The site on this bacterial CENP-V/GFA domain-containing protein posed a mixed chemical problem. Cysteines and tryptophans lay among loops bearing both acidic and basic side chains, so a binder had to cover nonpolar surface while accommodating nearby charges. The binder was a nanobody of 114 residues, numbered here sequentially rather than by an antibody convention. All structures and binding outcomes were computed, and none was measured.

Target sequence: MTNPSHEGGCLCGAIRYRAEADAVARTHCHCRSCRLAAGAPSLAWAVFPSAAFRFTRGEPTRYASSPGVTRTFCGRCGSTLTWQDDGEARTIDIASATLDAADAFAPTREIWVAEKLAWDALDPALPHYPGSSRDTQALNR

Starting nanobody: QVQLVESGGGLVQAEGSLRLSCLVSGDVISYNSLGWYRQAPGKQREFVARINSDGETSYADSVRGRFTISKDNSKKTLYLQMGSLQPEDTAVYYCRLASHSNYWGQGTQVTVSS

Structure prediction before any mutation:
Amino acid sequence: MTNPSHEGGCLCGAIRYRAEADAVARTHCHCRSCRLAAGAPSLAWAVFPSAAFRFTRGEPTRYASSPGVTRTFCGRCGSTLTWQDDGEARTIDIASATLDAADAFAPTREIWVAEKLAWDALDPALPHYPGSSRDTQALNR
Amino acid sequence: QVQLVESGGGLVQAEGSLRLSCLVSGDVISYNSLGWYRQAPGKQREFVARINSDGETSYADSVRGRFTISKDNSKKTLYLQMGSLQPEDTAVYYCRLASHSNYWGQGTQVTVSS
């Protein structure tokens, strides 16, 4: 009928975004960098085509966490919002818990499990990856 | 745990060639963007070359046509073939894995004498 349209934003409402496509991957990341960025034991991501993603309200704070890699967050309330690597620039990762309909974006895989906190749990029904890359099958349309 | 270990640096004469290797422990080389960066004395670390999970490559303008990035997934090794080396290429070269968990190697020194 119409293109999918998904909206979300930060806790305080200062930053809003829209993704006008289906997510091409959904991951649950246990790496140390995601844990520190979120202040949480893990961080769930929904991956979208970059061409379908726009910030619609406010400007997030940008952090170059390493060369070519940008994380965004709300500078007022701290919510983690996006992650993107210039080398894989066709997609952008959205912190899936910030989507308005977050329950629709359940992870399909556990990634960076080699860096998981020992007391945190994994979903045994999902595939587990010691590290991670983008799911190239999803990007091949 | 993922580790990146560079080797192959050394002293080489101008116009010479050198091949750097980066052994990538863990099962991550097939799924992640990998690259080479370098840092000359007194300068910021700069991009040299990148190969992504689809095998697509990108190069800094200063090295295009002289350097070639490649990888061998079965040997878990990233390579940088450096040709037509000049003194300006003198730097510590770092292997890097780009992902949510960003990793750097310890670096290998390349010195190009005139």

Each variant was compared with the parent sequence, the best design up to that point. Swaps always refer to the binder.

## Variant 1: position 99

Modeling suggested that S99Q greatly loosened binding. Binder Ser99, in CDR3, had rested against target Trp112, and with glutamine no reliable pose emerged. The longer side chain may have lacked room beside the indole ring.

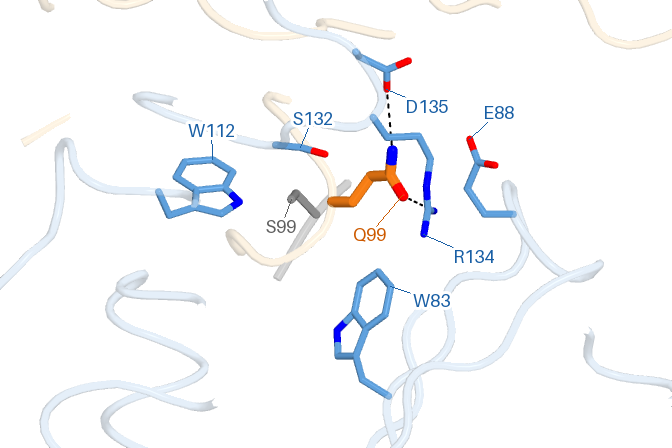
S99Q near target Trp83, Trp112 and Ser132, with the old side chain gray, the new one orange and target residues blue. The close-ups each come from a single predicted structure, whose polar contacts are dashed; the text counts only contacts that most of the models share.

## Variant 2: positions 100 and 101

Carrying H100A+S101R, the predicted complex appeared far less stable than the parent's. Binder His100 had nestled among target Cys29, Cys34, Trp45 and Trp83, hydrogen-bonding to Asp93 and, through backbone contacts, to Ser33 and Arg71. Binder Ser101 had touched target Cys31 and Trp112 and bonded to Glu115. The variant could not be placed confidently, and either emptying the pocket or crowding its rim could have been responsible.

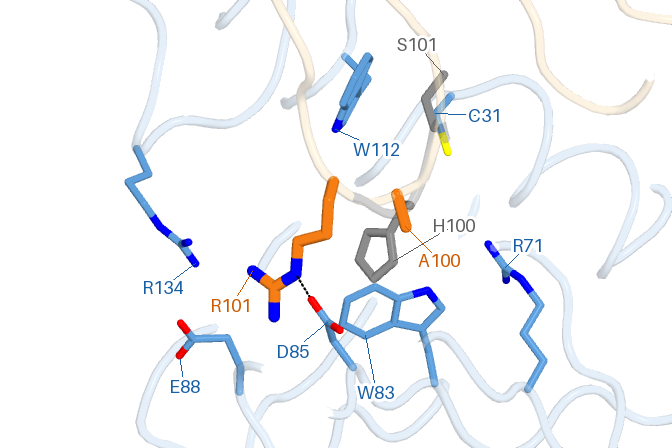
H100A+S101R with target Cys31, Arg71, Trp83 and Trp112.

## Variant 3: positions 32 and 100

Applied to the parent sequence, N32H+H100M strongly disfavored predicted binding and left no dependable pose. Binder Asn32, in CDR1, had only grazed target Ser132. Methionine could supply bulk at 100 but not histidine's hydrogen bond to target Asp93, making it the likelier cause.

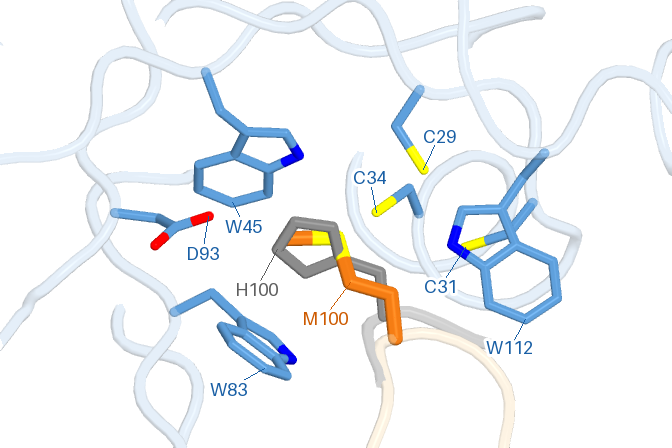
H100M among target Cys29, Cys34, Trp45, Trp83 and Asp93.

## Variant 4: position 102

With the parent sequence as baseline, N102K sharply lowered predicted affinity. Binder Asn102 had lain against target Ser66, whereas the lysine variant found no settled placement. That modest contact explained little, though a positive charge may have been unwelcome in a loop already carrying binder Arg96.

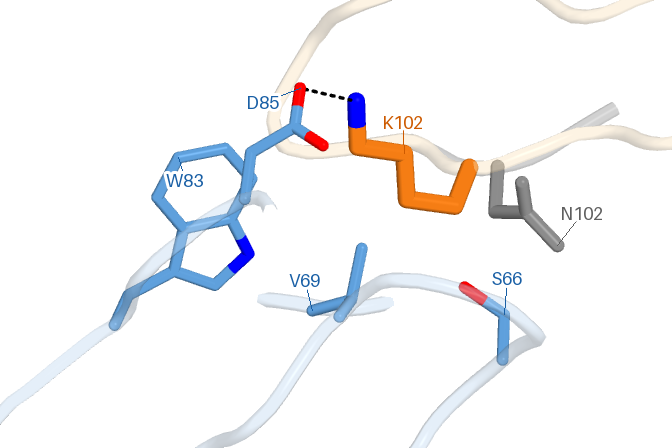
N102K beside target Ser66, Val69, Trp83 and Asp85.

## Variant 5: positions 96 and 100

R96Y+H100V was judged a large loss for predicted binding, with no trustworthy pose. Binder Arg96 had hydrogen-bonded to target Ser66 and the backbone of Pro67, while also leaning on that proline. Tyrosine could hardly copy this arrangement, and valine lacked the ring and polarity of binder His100. Their effects were inseparable.

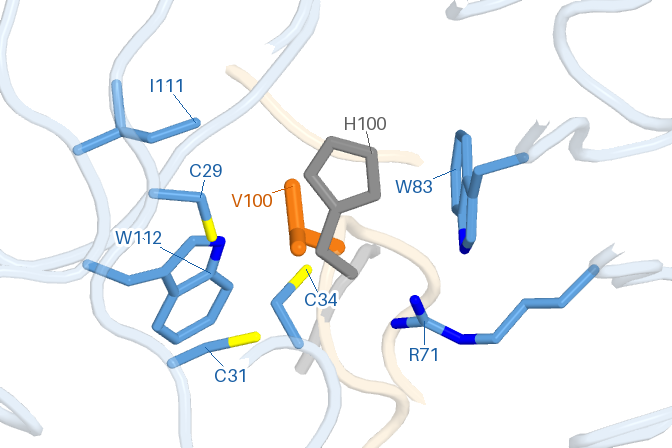
H100V, laid onto the parent's pose, near target Cys29, Cys34 and Trp83.

## Variant 6: positions 56 and 102

Modeling indicated that E56D+N102R loosened binding severely, leaving the pose uncertain. Binder Glu56, in CDR2, had formed a salt bridge with target Arg90, which the shorter aspartate might not reach. Arginine also put a positive charge where binder Asn102 had met target Ser66, echoing the lysine result.

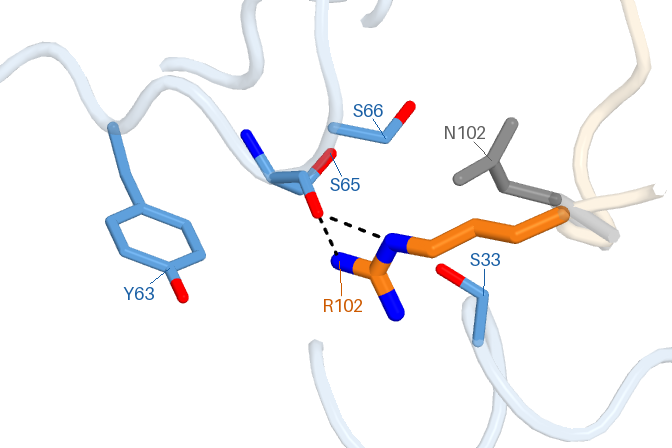
N102R near target Tyr63, Ser65 and Ser66.

## Variant 7: positions 97 and 100

With L97S+H100Y, the computed complex appeared less stable than the parent's and lacked a convincing pose. Binder Leu97 had merely brushed target Trp112. Tyrosine kept an aromatic ring at 100, but may have been too long for the pocket around target Trp45 and Trp83.

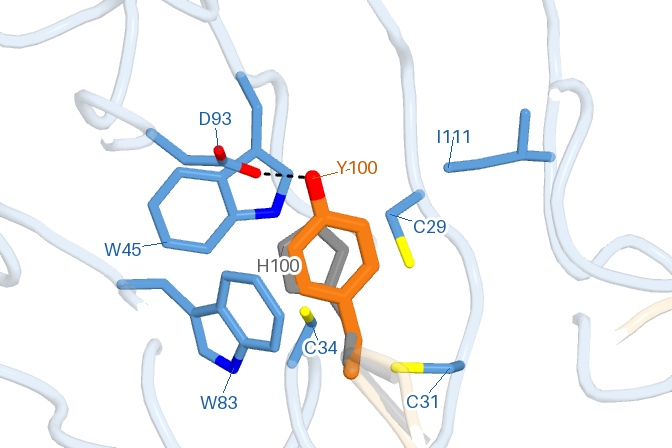
H100Y among target Cys29, Trp45, Trp83 and Asp93.

## Variant 8: positions 31 and 53

Y31V+S53N disfavored predicted binding, and no firm pose resulted. Binder Tyr31 had skimmed target Ser132 and Arg134, while binder Ser53 had made both backbone and side-chain hydrogen bonds to target Glu88. Asparagine may have disturbed this short-range pairing, although the loss of the tyrosine could also have mattered.

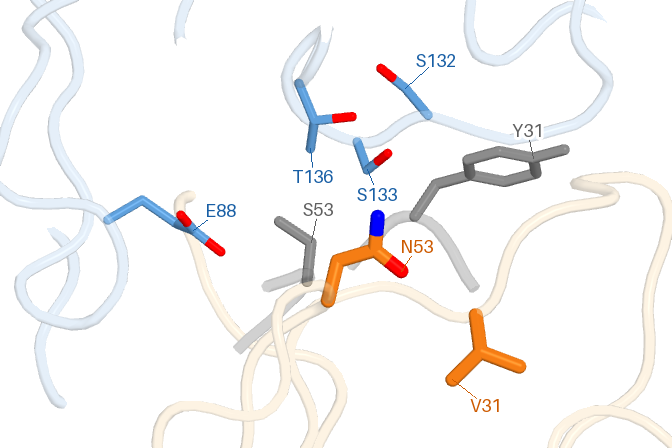
Y31V+S53N, laid onto the parent's pose, with target Glu88, Ser132 and Thr136.

## Variant 9: positions 54 and 96

D54S+R96L kept predicted affinity near the parent's level. Serine removed the like-charge encounter between binder Asp54 and target Glu88. Leucine gave up the hydrogen bonds of binder Arg96 and retained only faint contact with target Ser66 and Pro67. Relief at one site may have offset loss at the other. The parent sequence was retained.

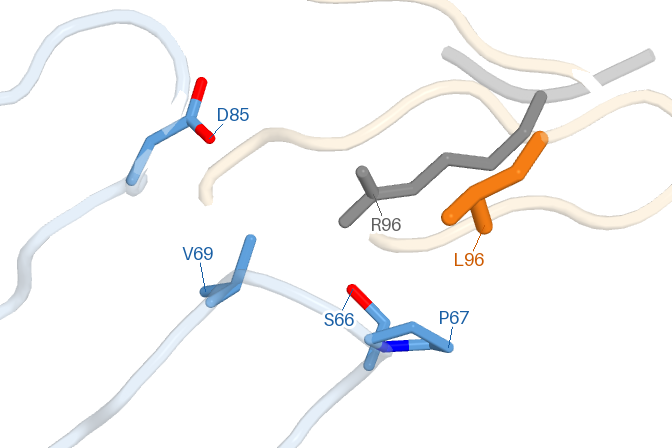
R96L beside target Ser66, Pro67 and Val69.

## Variant 10: positions 33 and 54

S33K+D54S amounted to a heavy predicted loss, with no credible placement. Binder Ser33 had hydrogen-bonded to target Glu88. Because D54S had been tolerated in the preceding variant, suspicion fell on lysine, which was perhaps too long to fit despite its complementary charge.

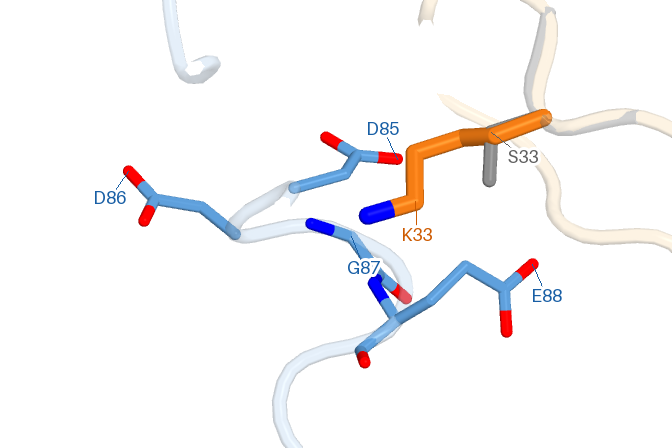
S33K, laid onto the parent's pose, facing target Asp85, Asp86, Gly87 and Glu88.

## Variant 11: positions 26 and 99

The modeled complex suggested that G26E+S99A tightened binding. Binder Gly26, in CDR1, had made no consistent contact, and glutamate just reached target Pro130. Alanine preserved the packing of binder Ser99 on target Trp112. A small nonpolar group plausibly suited the indole, consistent with the glutamine result, but neither swap was tested alone. This variant became the parent sequence.

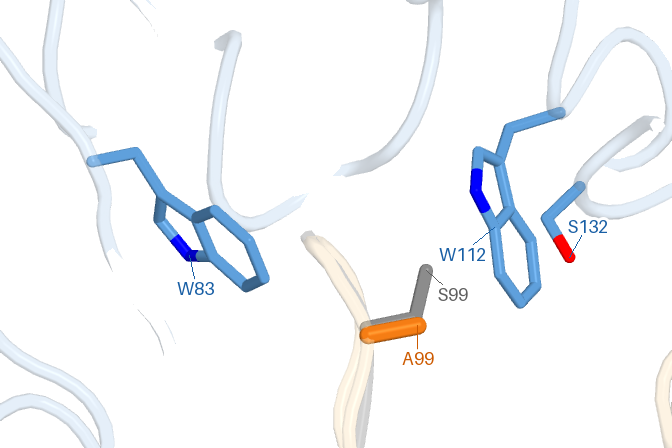
S99A with target Trp83, Trp112 and Ser132.

## Variant 12: positions 96 and 97

Carrying R96I+L97E, the predicted complex appeared much less stable and had no well-defined pose. Isoleucine could not make the hydrogen bonds of binder Arg96 to target Ser66 and Pro67. Glutamate introduced a charge where binder Leu97 had lightly met target Trp112. Either could have been costly.

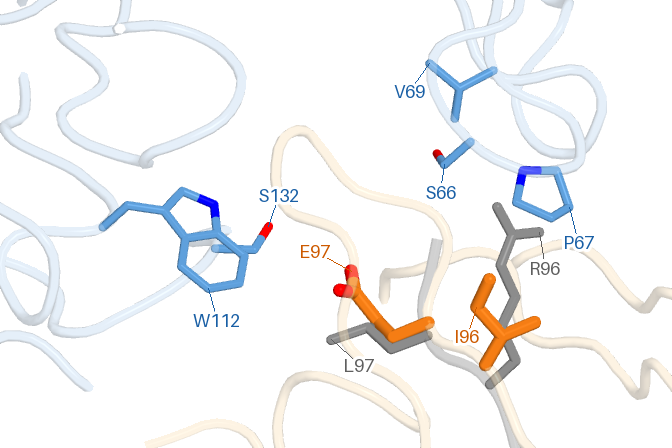
R96I+L97E near target Ser66, Pro67 and Trp112.

## Variant 13: positions 54 and 102

Applied to the parent sequence, D54Y+N102D favored predicted binding. Binder Asp54 had formed a salt bridge with target Arg90 in this parent, but still sat near the like charge of Glu88. Tyrosine removed that conflict, packed on target Arg90 and hydrogen-bonded to Thr136; aromatic rings often pair well with arginine. Binder Asp102 kept the contact with target Ser66, while binder Ser33 traded hydrogen bonds to target Asp85 and Glu88 for packing on Gly87. Both swaps were carried forward, their individual contributions unresolved.

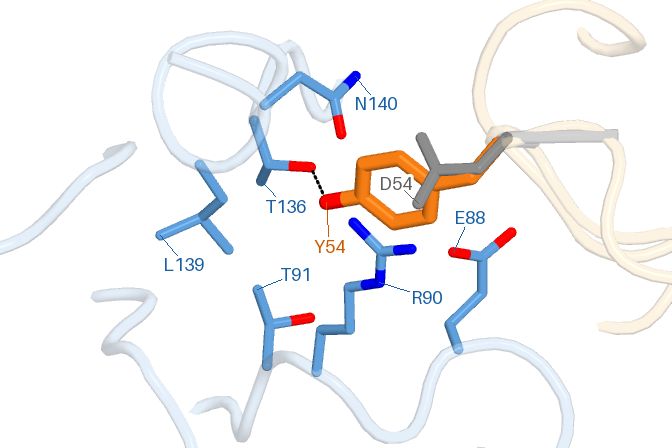
D54Y among target Glu88, Arg90 and Thr136.

## Variant 14: position 96

Against the new parent sequence, R96T lowered predicted affinity steeply. Threonine scarcely reached target Pro67 and lost both hydrogen bonds of binder Arg96. Contacts also shifted around target Gly87, where binder Asn52 gained packing and binder Ser33 and Arg50 lost it. This single swap suggested that arginine's reach and bonding mattered, and that the earlier leucine had either been compensated by D54S or filled the space better.

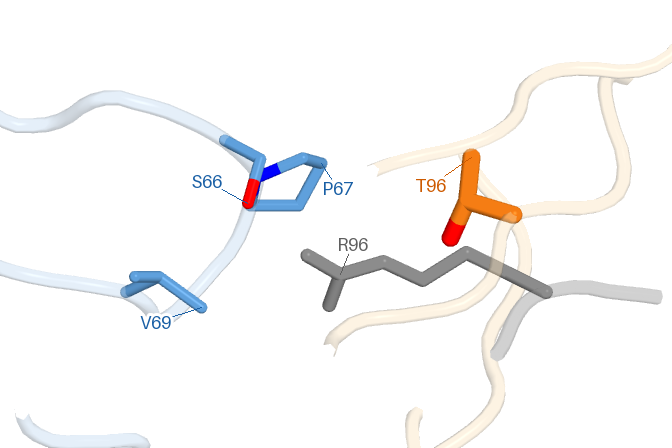
R96T beside target Ser66, Pro67 and Val69.

## Variant 15: positions 31 and 102

Y31N+D102F made little difference to predicted binding. Binder Tyr31 had by now settled against target Ser133, Arg134 and Asp135, whereas asparagine made only glancing contacts. Phenylalanine at 102 packed on target Ser66 as aspartate had, which suggested that charge rather than bulk had troubled lysine and arginine there. Neither swap was kept.

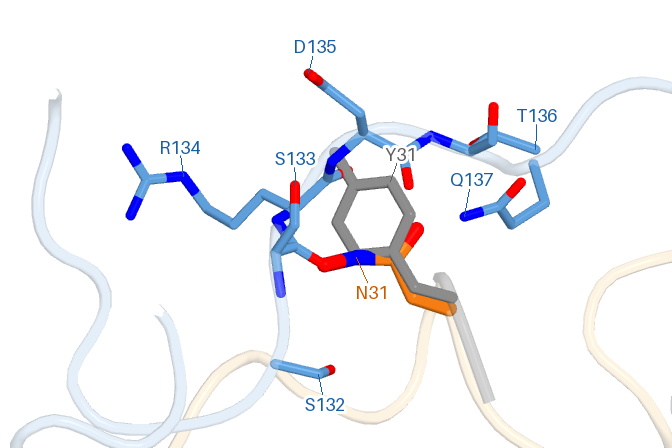
Y31N near target Ser133, Arg134, Asp135 and Thr136.

## Variant 16: positions 50 and 96

Modeling suggested that R50T+R96N loosened binding greatly, and the pose was unresolved. Binder Arg50 had lain against target Gly87, and binder Arg96 had bonded to target Ser66 and Pro67. Both replacements were probably too short to maintain these contacts.

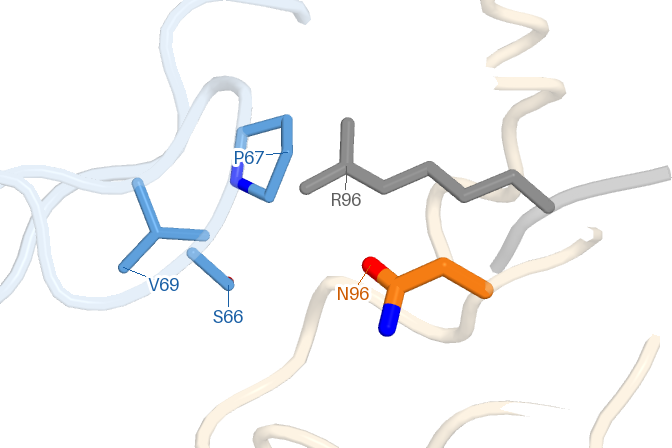
R96N with target Ser66, Pro67 and Val69.

## Variant 17: positions 52 and 54

With N52R+Y54R, the computed complex appeared far less stable, and no reliable pose remained. Binder Asn52 had hydrogen-bonded to the backbone of target Gly87, and binder Tyr54 had engaged target Arg90 and Thr136. Although acidic residues lay nearby, the two arginines may have crowded this loop or been repelled by target Arg90.

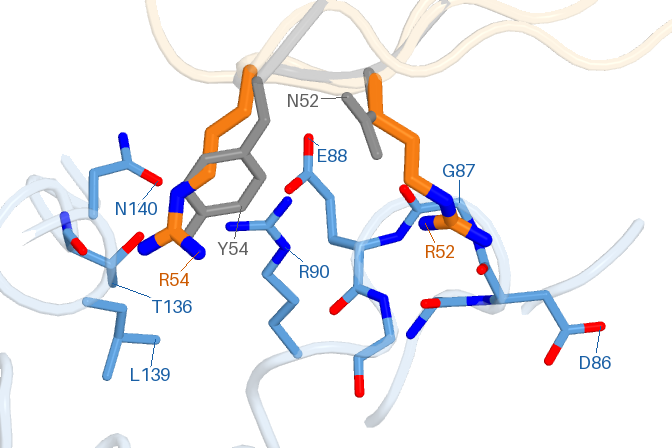
N52R+Y54R, laid onto the parent's pose, near target Gly87, Glu88, Arg90 and Thr136.

## Variant 18: position 103

Y103H favored predicted binding relative to the parent sequence. Histidine, in CDR3, retained tyrosine's packing on target Trp112 and its hydrogen bond to Glu115. Binder Asp102 gained a hydrogen bond to target Ser66, while binder Tyr54 lost its bond to target Thr136. The smaller ring may have let the loop settle better, though the contacts did not clearly explain the gain. The swap was kept.

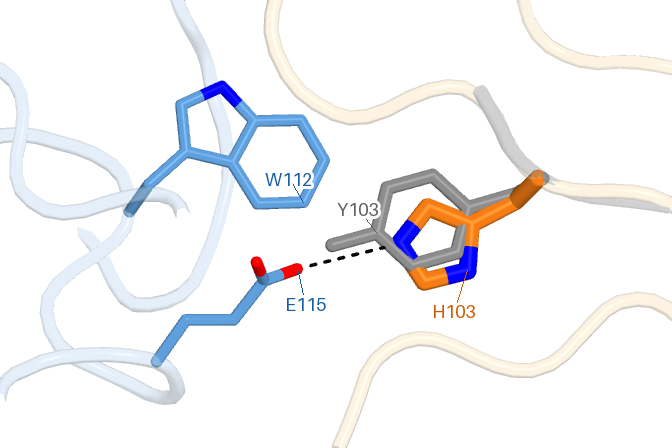
Y103H beside target Trp112 and Glu115.

## What the predictions favored

The best design overall carried G26E+D54Y+S99A+N102D+Y103H. It was predicted to bind far better than the starting nanobody, and its interface was modeled with confidence.

Final nanobody: QVQLVESGGGLVQAEGSLRLSCLVSEDVISYNSLGWYRQAPGKQREFVARINSYGETSYADSVRGRFTISKDNSKKTLYLQMGSLQPEDTAVYYCRLAAHSDHWGQGTQVTVSS

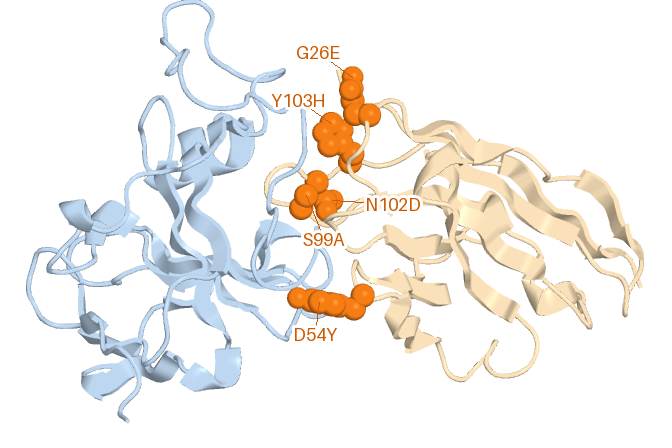
The whole final complex, with the target pale blue, the binder pale orange and side chains differing from the start as orange spheres.

The predictions favored an interface centered on CDR3. Binder His100 supplied a compact, polar ring to the target's cysteine and tryptophan pocket and bonded to Asp93; every replacement fared worse, though always alongside a second swap. Binder Arg96 provided reach and hydrogen bonds to target Ser66 and Pro67. Around target Trp112 and Glu115, the preferred binder residues were a small side chain at 99, serine at 101 and histidine at 103.

On the other flank, the favored design met target Gly87 and Glu88 with short polar residues at binder positions 33, 52 and 53, and target Arg90 with binder Tyr54 and Glu56. Binder positions 31 and 102 appeared more tolerant. The predictions argued against a long side chain at 99, threonine at 96 and positive charge at 102, and, less directly, against long basic residues at 33, 52 and 54, even beside the target's acidic loop.